The starting design is a 92-residue minibinder that lays its second and third helices against a largely helical, hydrophobic face of the Streptomyces nucleoid-associated protein HOY79_15340.

Target: MPDEEQIDFSALADRAQRMQGAVADAQHDLRTMEATGHSTDGMVTATVSGESRVVDLRIHPSVIDPDDPDGLARLVLQAIDNAHATVDEQRTEVFSGITGGLQGILAGLHGEPSEPAVVPQFSKYRARQ

Starting binder: NNSWKKKLKKAAKAGGANSAEGRILILELAAEMLALIAKLAKKAKKKKKMNNKELRKLVAKFVKEIRKLLSGSMSIEEALKVIEELDKLISQ

The predicted pose of the binder on its target:
């Protein structure tokens, strides 16, 4: 356990404010986040929001076969599943970055050397429509 | 804590602490705990009710609770009890 005399009270309010700001930024990024997923052949593309709602679906005419509607449905489900997997990865990166930053803030209160935190650039995940 | 109860209910419906709603709630709780610790420390120094050694021990205790919450070793319900404890200490 670190020595209690190593706690930096002078920075405590500033660290609390930074923590609240980082959480607010994450909430904004999660609300605006979108991700795409493709069928294996690339002919169907789905777009999913950060709230896991499907917001766009694009189907190349080459996979529209009236004699095989189940084939098209399978490609659509595949694209949607892949879009959800991608948005789940993006959300995990946001949470990991914020958690790492918060752990660094908390380590500074105990006087431990902080490791440089890797924080994802939130603008990297902004919606593309 | 009607605001927290509503957020906890939404997170439970979405899949609990591992859902997106649950994860952001954990972050919000951690941020609130740290803000309350800062308020407690400021008030305790102003009223001179604790020496610096006692205050450091108290702050270290609650910072440890935040670490447990972020690591998954503390439930959201346990976090709400910590917030209640901090509110009581600040009110003294």
């Amino acid at each position: 356990m670190p020595d209690e005399e190593q706690i930096d009270f002078s920075a405590l309010a500033d660290r609390a404010q930074r923590m609240q700001g980082a959480v607010a930024d994450a909430q904004h990024d999660l609300r605006t986040m979108e991700a795409t997923g493709h069928s294996t052949d690339g002919m169907v593309t789905a777009t999913v929001s950060g709230e896991s709602r499907v917001v766009d679906l694009r189907i190349h005419p080459s996979v529209i076969d009236p004699d095989d509607p189940d084939g098209l449905a399978r490609l659509v489900l595949q694209a949607i599943d892949n879009a959800h997997a991608t948005v789940d990865e993006q959300r995990t990166e946001v949470f990991s970055g914020i958690t790492g930053g918060l752990q660094g803030i908390l380590a500074g209160l105990h006087g431990e050397p902080s490791e440089p935190a890797v924080v994802p650039q939130f603008s990297k995940y902004r919606a593309r429509q | 804590n009607n605001s927290w109860k509503k957020k906890l209910k939404k997170a439970a419906k979405a899949g609990g602490a591992n859902s997106a709603e649950g994860r952001i709630l954990i972050l919000e709780l951690a941020a609130e705990m740290l803000a309350l610790i800062a308020k407690l420390a400021k008030k305790a120094k102003k009223k001179k009710k604790m020496n610096n050694k006692e205050l450091r021990k108290l702050v270290a205790k609650f910072v440890k609770e935040i670490r447990k919450l972020l690591s998954g070793s503390m439930s959201i319900e346990e976090a709400l009890k910590v917030i209640e404890e901090l509110d009581k200490l600040i009110s003294q």

Helix 2 runs along target L12, M19, V23 and F95, while helix 3 meets target F9, L102 and L106. All structures and effects described here come from computation, not measurement.

Problem: Binder A31, in helix 2, rests against target M19 and Q20. Is the predicted effect of A31->V on affinity positive, negative or null?

Solution: Strongly positive, and this variant becomes the current lead. Valine keeps both contacts and reaches target L102, while binder I24 gains target L30. The extra methyl groups probably fill space that alanine leaves empty.

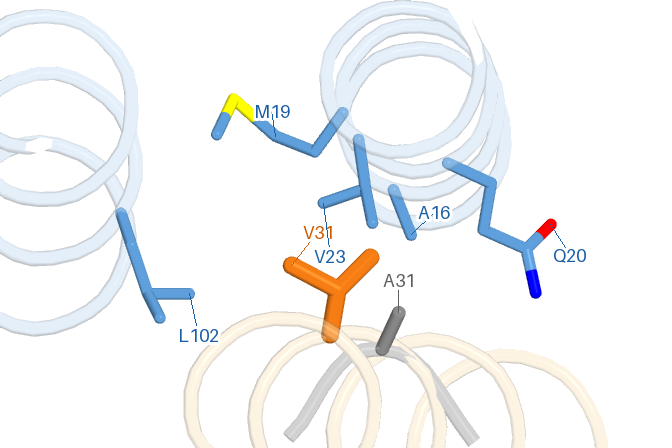
A31->V near target M19, Q20 and L102, with the old side chain gray, the new one orange and target residues blue. The close-ups each come from a single predicted structure, whose polar contacts are dashed; the text counts only contacts that most of the models share.

Problem: Binder K45, in helix 2, leans on target F9. Is K45->E expected to enhance affinity, reduce it or be neutral?

Solution: It is predicted to be neutral, so the lead stands. Glutamate only grazes F9, suggesting that neither this contact nor the charge matters much.

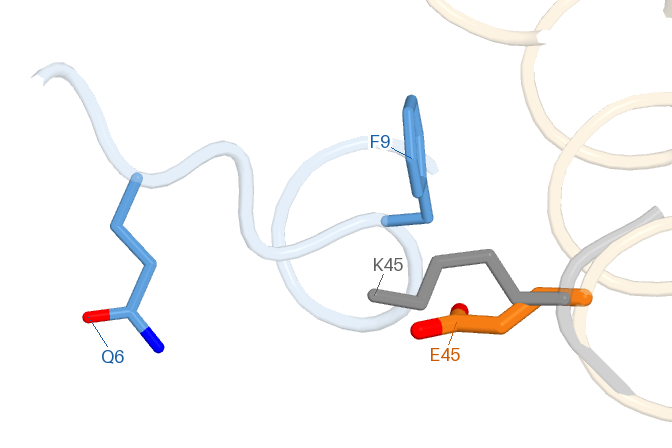
K45->E beside target Q6 and F9.

Problem: In helix 2, binder A20 touches target R91, and A35 skims target A16 and Q20. Do A20->N and A35->K together give a stronger predicted binder, a weaker one or no change?

Solution: A stronger one, and both edits join V31 in the current lead. N20 meets target L30 and hydrogen-bonds to the backbone of target G50, while K35 hydrogen-bonds to target Q20. These bonds may outweigh one lost between binder E28 and target Q27, though the credit cannot be divided.

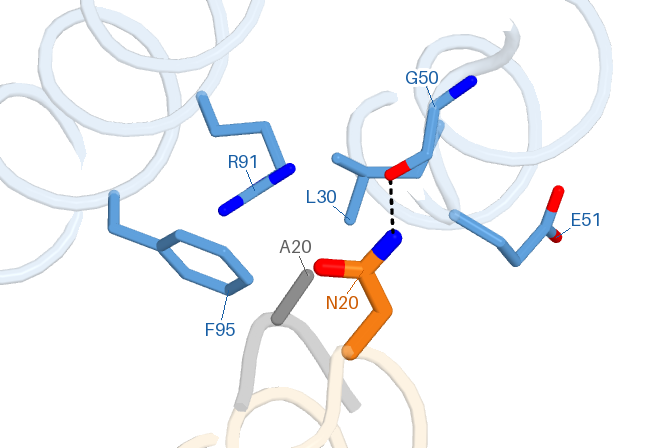
A20->N among target L30, G50, E51 and R91.

Problem: Binder V31 sits against target M19 and Q20. Does V31->N disrupt the modelled association?

Solution: Yes, severely, and valine stays. The binder shifts, and asparagine touches target Q20 and V23 but not M19. Since valine also beats alanine, this site probably needs nonpolar bulk, which an amide cannot supply.

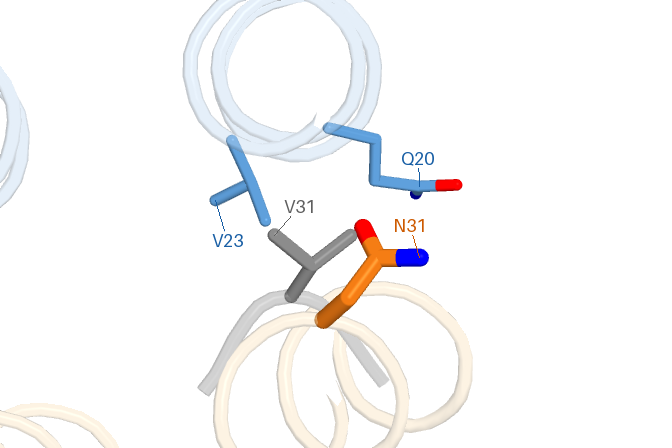
V31->N near target Q20 and V23, with the old binder overlaid on the new pose.

Problem: In helix 2, binder E28 brushes target V23 and Q27, and A38 nestles against target L12 and A13. How do E28->A and A38->L affect predicted affinity?

Solution: Negatively, so neither is kept. A28 only brushes Q27, L38 retains just L12, and the binder moves, breaking its bond to target G50. Leucine may be too large here, but its effect is not isolated.

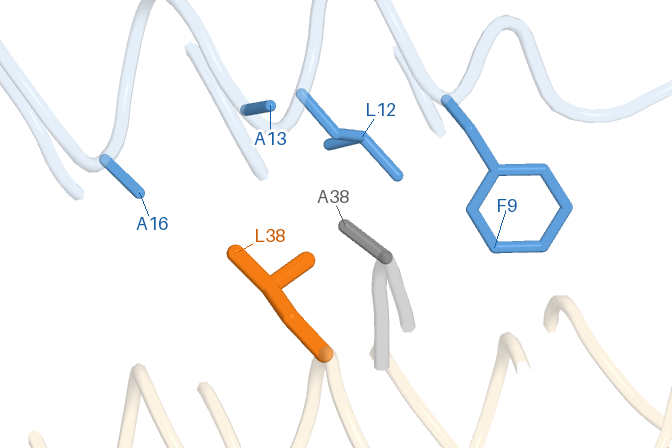
A38->L near target F9, L12, A13 and A16.

Problem: Binder E21, in helix 2, grazes target Q27, and N52, in helix 3, hydrogen-bonds to target E4. Categorise E21->D with N52->A by expected effect on affinity.

Solution: Affinity-neutral in the prediction, leaving the lead unchanged. D21 still grazes Q27, and A52 has no lasting contact. The bond to E4 seems dispensable.

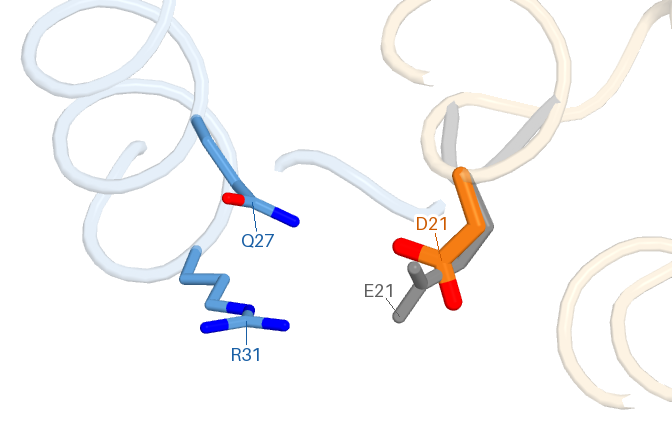
E21->D near target Q27 and R31.

Problem: Binder L27, in helix 2, lies against target V23, F95 and I98, and K35 hydrogen-bonds to target Q20. Sort L27->V with K35->E by predicted binding: stronger, weaker or unchanged.

Solution: Weaker, and both are dropped. V27 touches target I98 and L102 but loses V23 and F95. E35 meets target A16 and Q20 without the hydrogen bond. Either the shorter hydrophobic reach or the missing bond could be responsible.

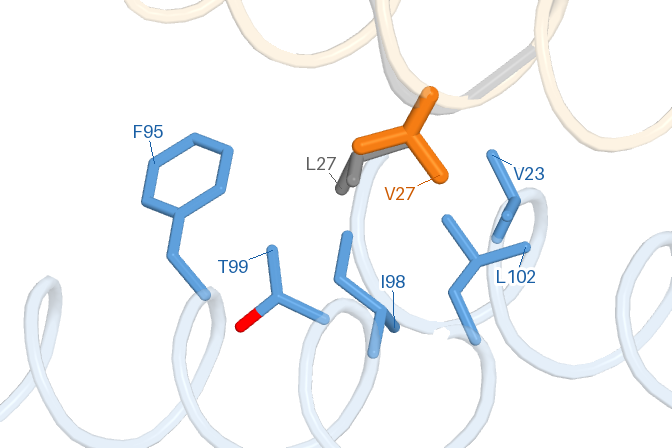
L27->V among target V23, F95, I98 and L102.

Problem: In helix 3, binder V63 contacts target L106 and L109, while R67 hydrogen-bonds to target Q103 and touches L106 and P113. Do V63->I and R67->L disrupt the predicted association?

Solution: Yes, greatly, so the lead holds. In a shifted pose, I63 meets target L102, I105 and L106, and L67 meets target T99, L102 and Q103. Leucine cannot make arginine's hydrogen bond, which may contribute, although the extra bulk at 63 could too.

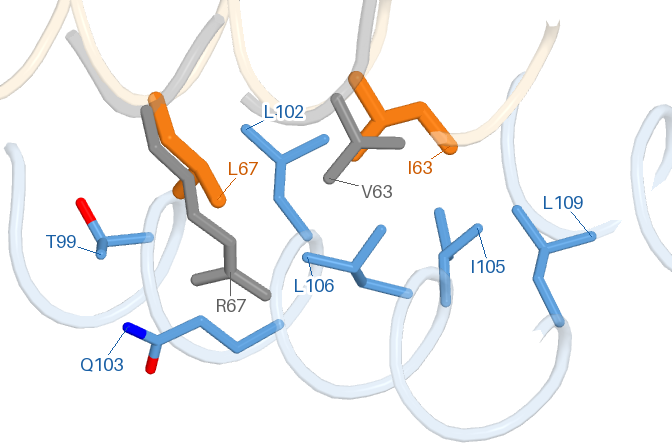
R67->L and V63->I near target L102, Q103, L106 and L109, with the old binder overlaid on the new pose.

Problem: Binder I24, in helix 2, touches target V23, A26, Q27, L30 and F95, while I66, in helix 3, touches target L106. What is the predicted effect of I24->Q with I66->Q on affinity?

Solution: Strongly negative, and both isoleucines stay. The binder slides, leaving Q24 skimming target Q27 and R31, and Q66 against target L102. Two polar amides probably suit these greasy surfaces poorly, though their shares are unknown.

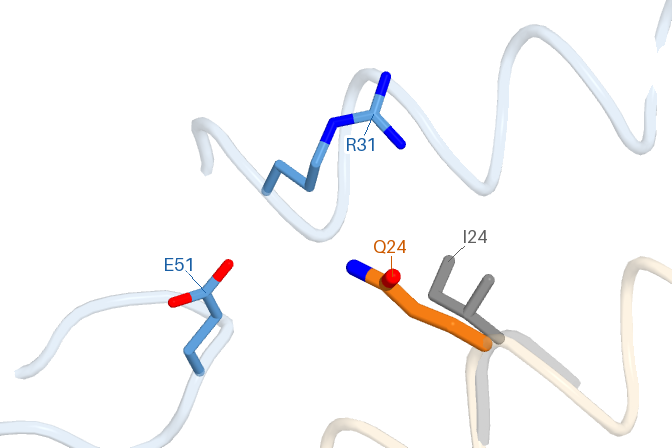
I24->Q near target R31 and E51, with the old binder overlaid on the new pose.

Problem: Binder N20 touches target L30 and bonds to the target G50 backbone, while I37, also in helix 2, contacts target L12. Are N20->S and I37->V together expected to enhance affinity, reduce it or be neutral?

Solution: They are predicted to reduce it and are not retained. S20 loses the bond and only grazes its neighbours, while V37 has no stable contact. Both side chains appear too short, and either could explain the decline.

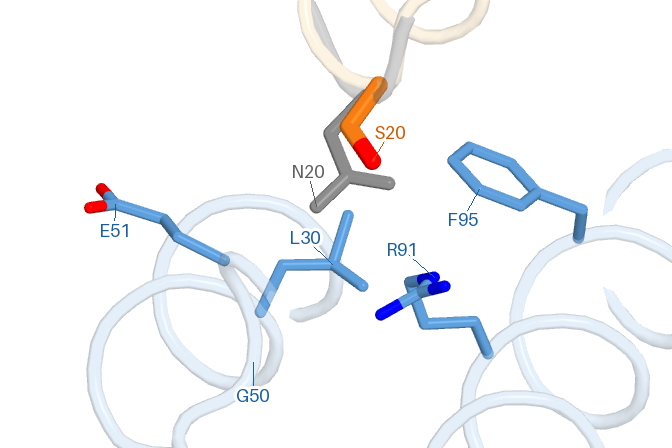
N20->S near target L30, G50, R91 and F95.

Problem: Binder V59, in helix 3, rests on target F9. Does V59->T make predicted binding stronger, weaker or no different?

Solution: Essentially no different, so valine remains. Threonine still meets F9, probably because it has nearly the same branched shape.

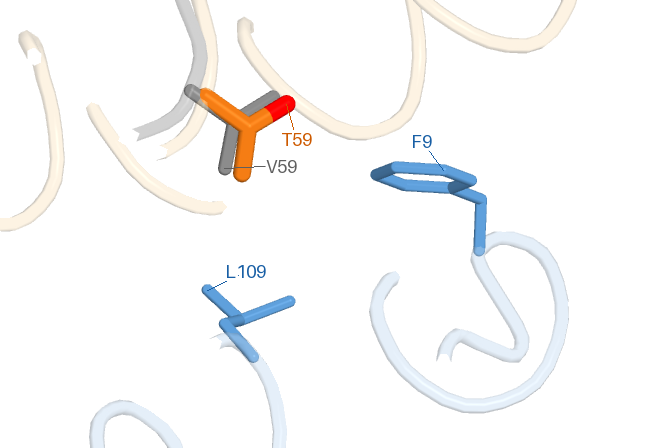
V59->T near target F9 and L109.

Problem: Binder R56, in helix 3, lightly touches target E4, E5, Q6 and I7. Does R56->E disrupt the modelled association?

Solution: No, it is about the same, and the lead is unchanged. Glutamate brushes target E5, Q6 and I7. Repulsion might be expected beside this acidic stretch, but the contact is probably too loose for charge to count.

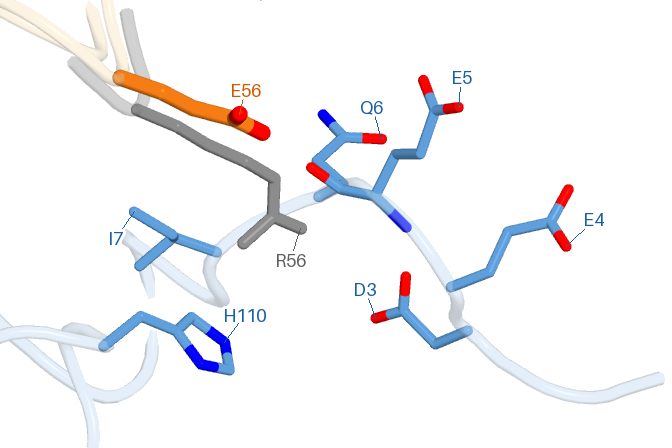
R56->E beside target residues D3 to I7.

Problem: Binder L70, in helix 3, contacts target L102. Is the predicted effect of L70->N on affinity positive, negative or null?

Solution: Negative, so leucine stays. The binder repositions, with N70 touching target R91 and F95 and hydrogen-bonding to target T92, while binder I24 loses target V23, A26 and F95. The new bond apparently cannot repay the lost hydrophobic packing.

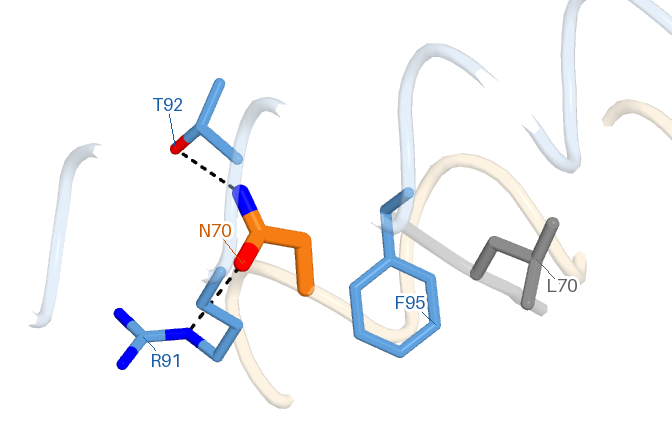
L70->N near target R91, T92 and F95, with the old binder overlaid on the new pose.

Problem: Binder R23, in helix 2, lies on target F95, and N52 hydrogen-bonds to target E4. Categorise R23->Q with N52->L by expected effect on affinity.

Solution: Predicted to be neutral, and neither is adopted. Q23 still covers F95, suggesting that charge is unnecessary there. L52 merely grazes target E5, which gains a salt bridge to binder R56.

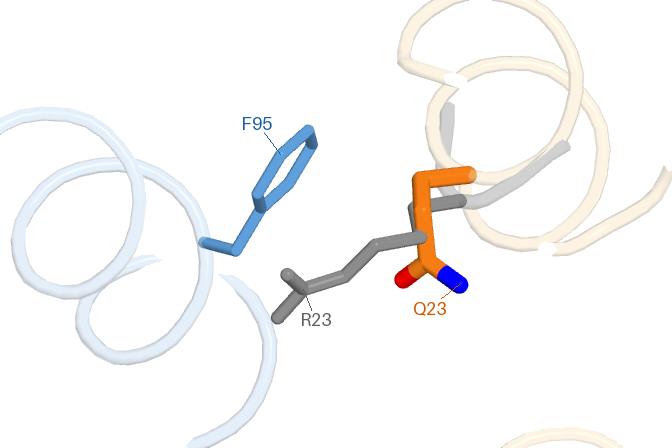
R23->Q beside target F95.

Problem: Binder A30, in helix 2, skims target L102, and R67 contacts target Q103, L106 and P113. Sort A30->Y with R67->S by predicted binding: stronger, weaker or unchanged.

Solution: Much weaker, and both are discarded. Y30 presses on L102, S67 hardly reaches L106, and the shifted binder loses the contacts of V63 and I66 with target L106. Tyrosine's bulk, arginine's absence or both may be the cause.

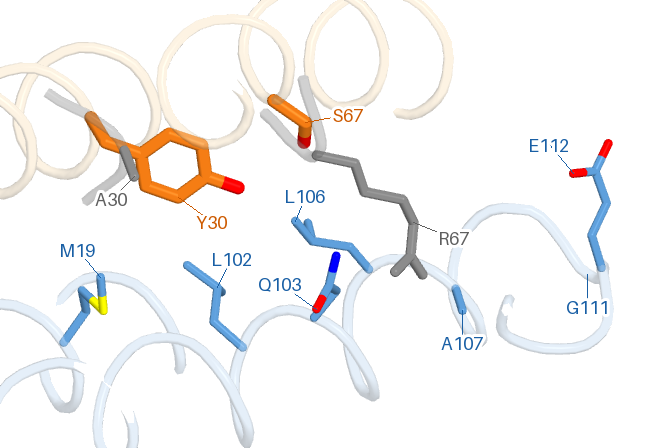
R67->S and A30->Y near target M19, L102, Q103 and L106.

Problem: Binder V63 sits against target L106 and L109. Does V63->Y disrupt the predicted association?

Solution: Yes, and valine stays. Tyrosine keeps L106 but loses L109, so a compact side chain probably fits between these leucines better than a ring.

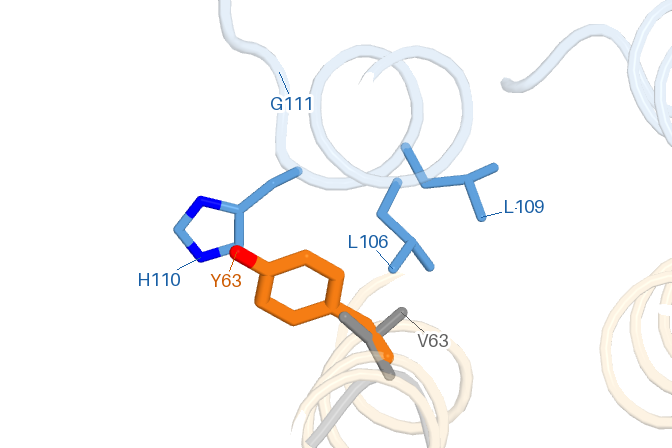
V63->Y near target L106, L109 and H110.

The best design overall carries A20->N, A31->V and A35->K. It has a confidently modelled interface and is predicted to bind far better than the start.

Final binder: NNSWKKKLKKAAKAGGANSNEGRILILELAVEMLKLIAKLAKKAKKKKKMNNKELRKLVAKFVKEIRKLLSGSMSIEEALKVIEELDKLISQ

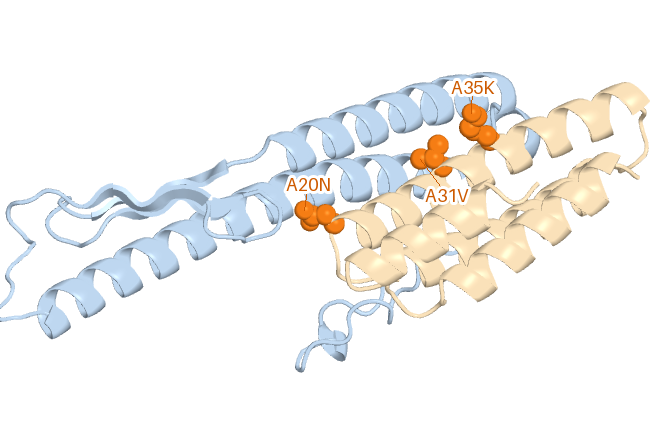
The final complex, with the target pale blue, the binder pale orange and side chains that differ from the start as orange spheres.

The predictions favor a binder that covers this target's hydrophobic face with well-fitted aliphatic side chains. Single edits support binder V31 against target M19 and Q20, V63 against target L106 and L109, and L70 against target L102. Paired edits suggest, less firmly, keeping binder I24 and L27 over target V23 and F95, I37 and a small A38 by target L12, and I66 on target L106.

Around that core, the predictions favor polar side chains long enough to hydrogen-bond: binder N20 to the target G50 backbone, K35 to target Q20 and R67 to target Q103, though none is tested alone. Binder positions 21, 23, 45, 52, 56 and 59 tolerate the edits tried. The changes to avoid are amides in the hydrophobic core, shortened side chains that lose their partners, and extra bulk at binder 63 and possibly at 30 and 38.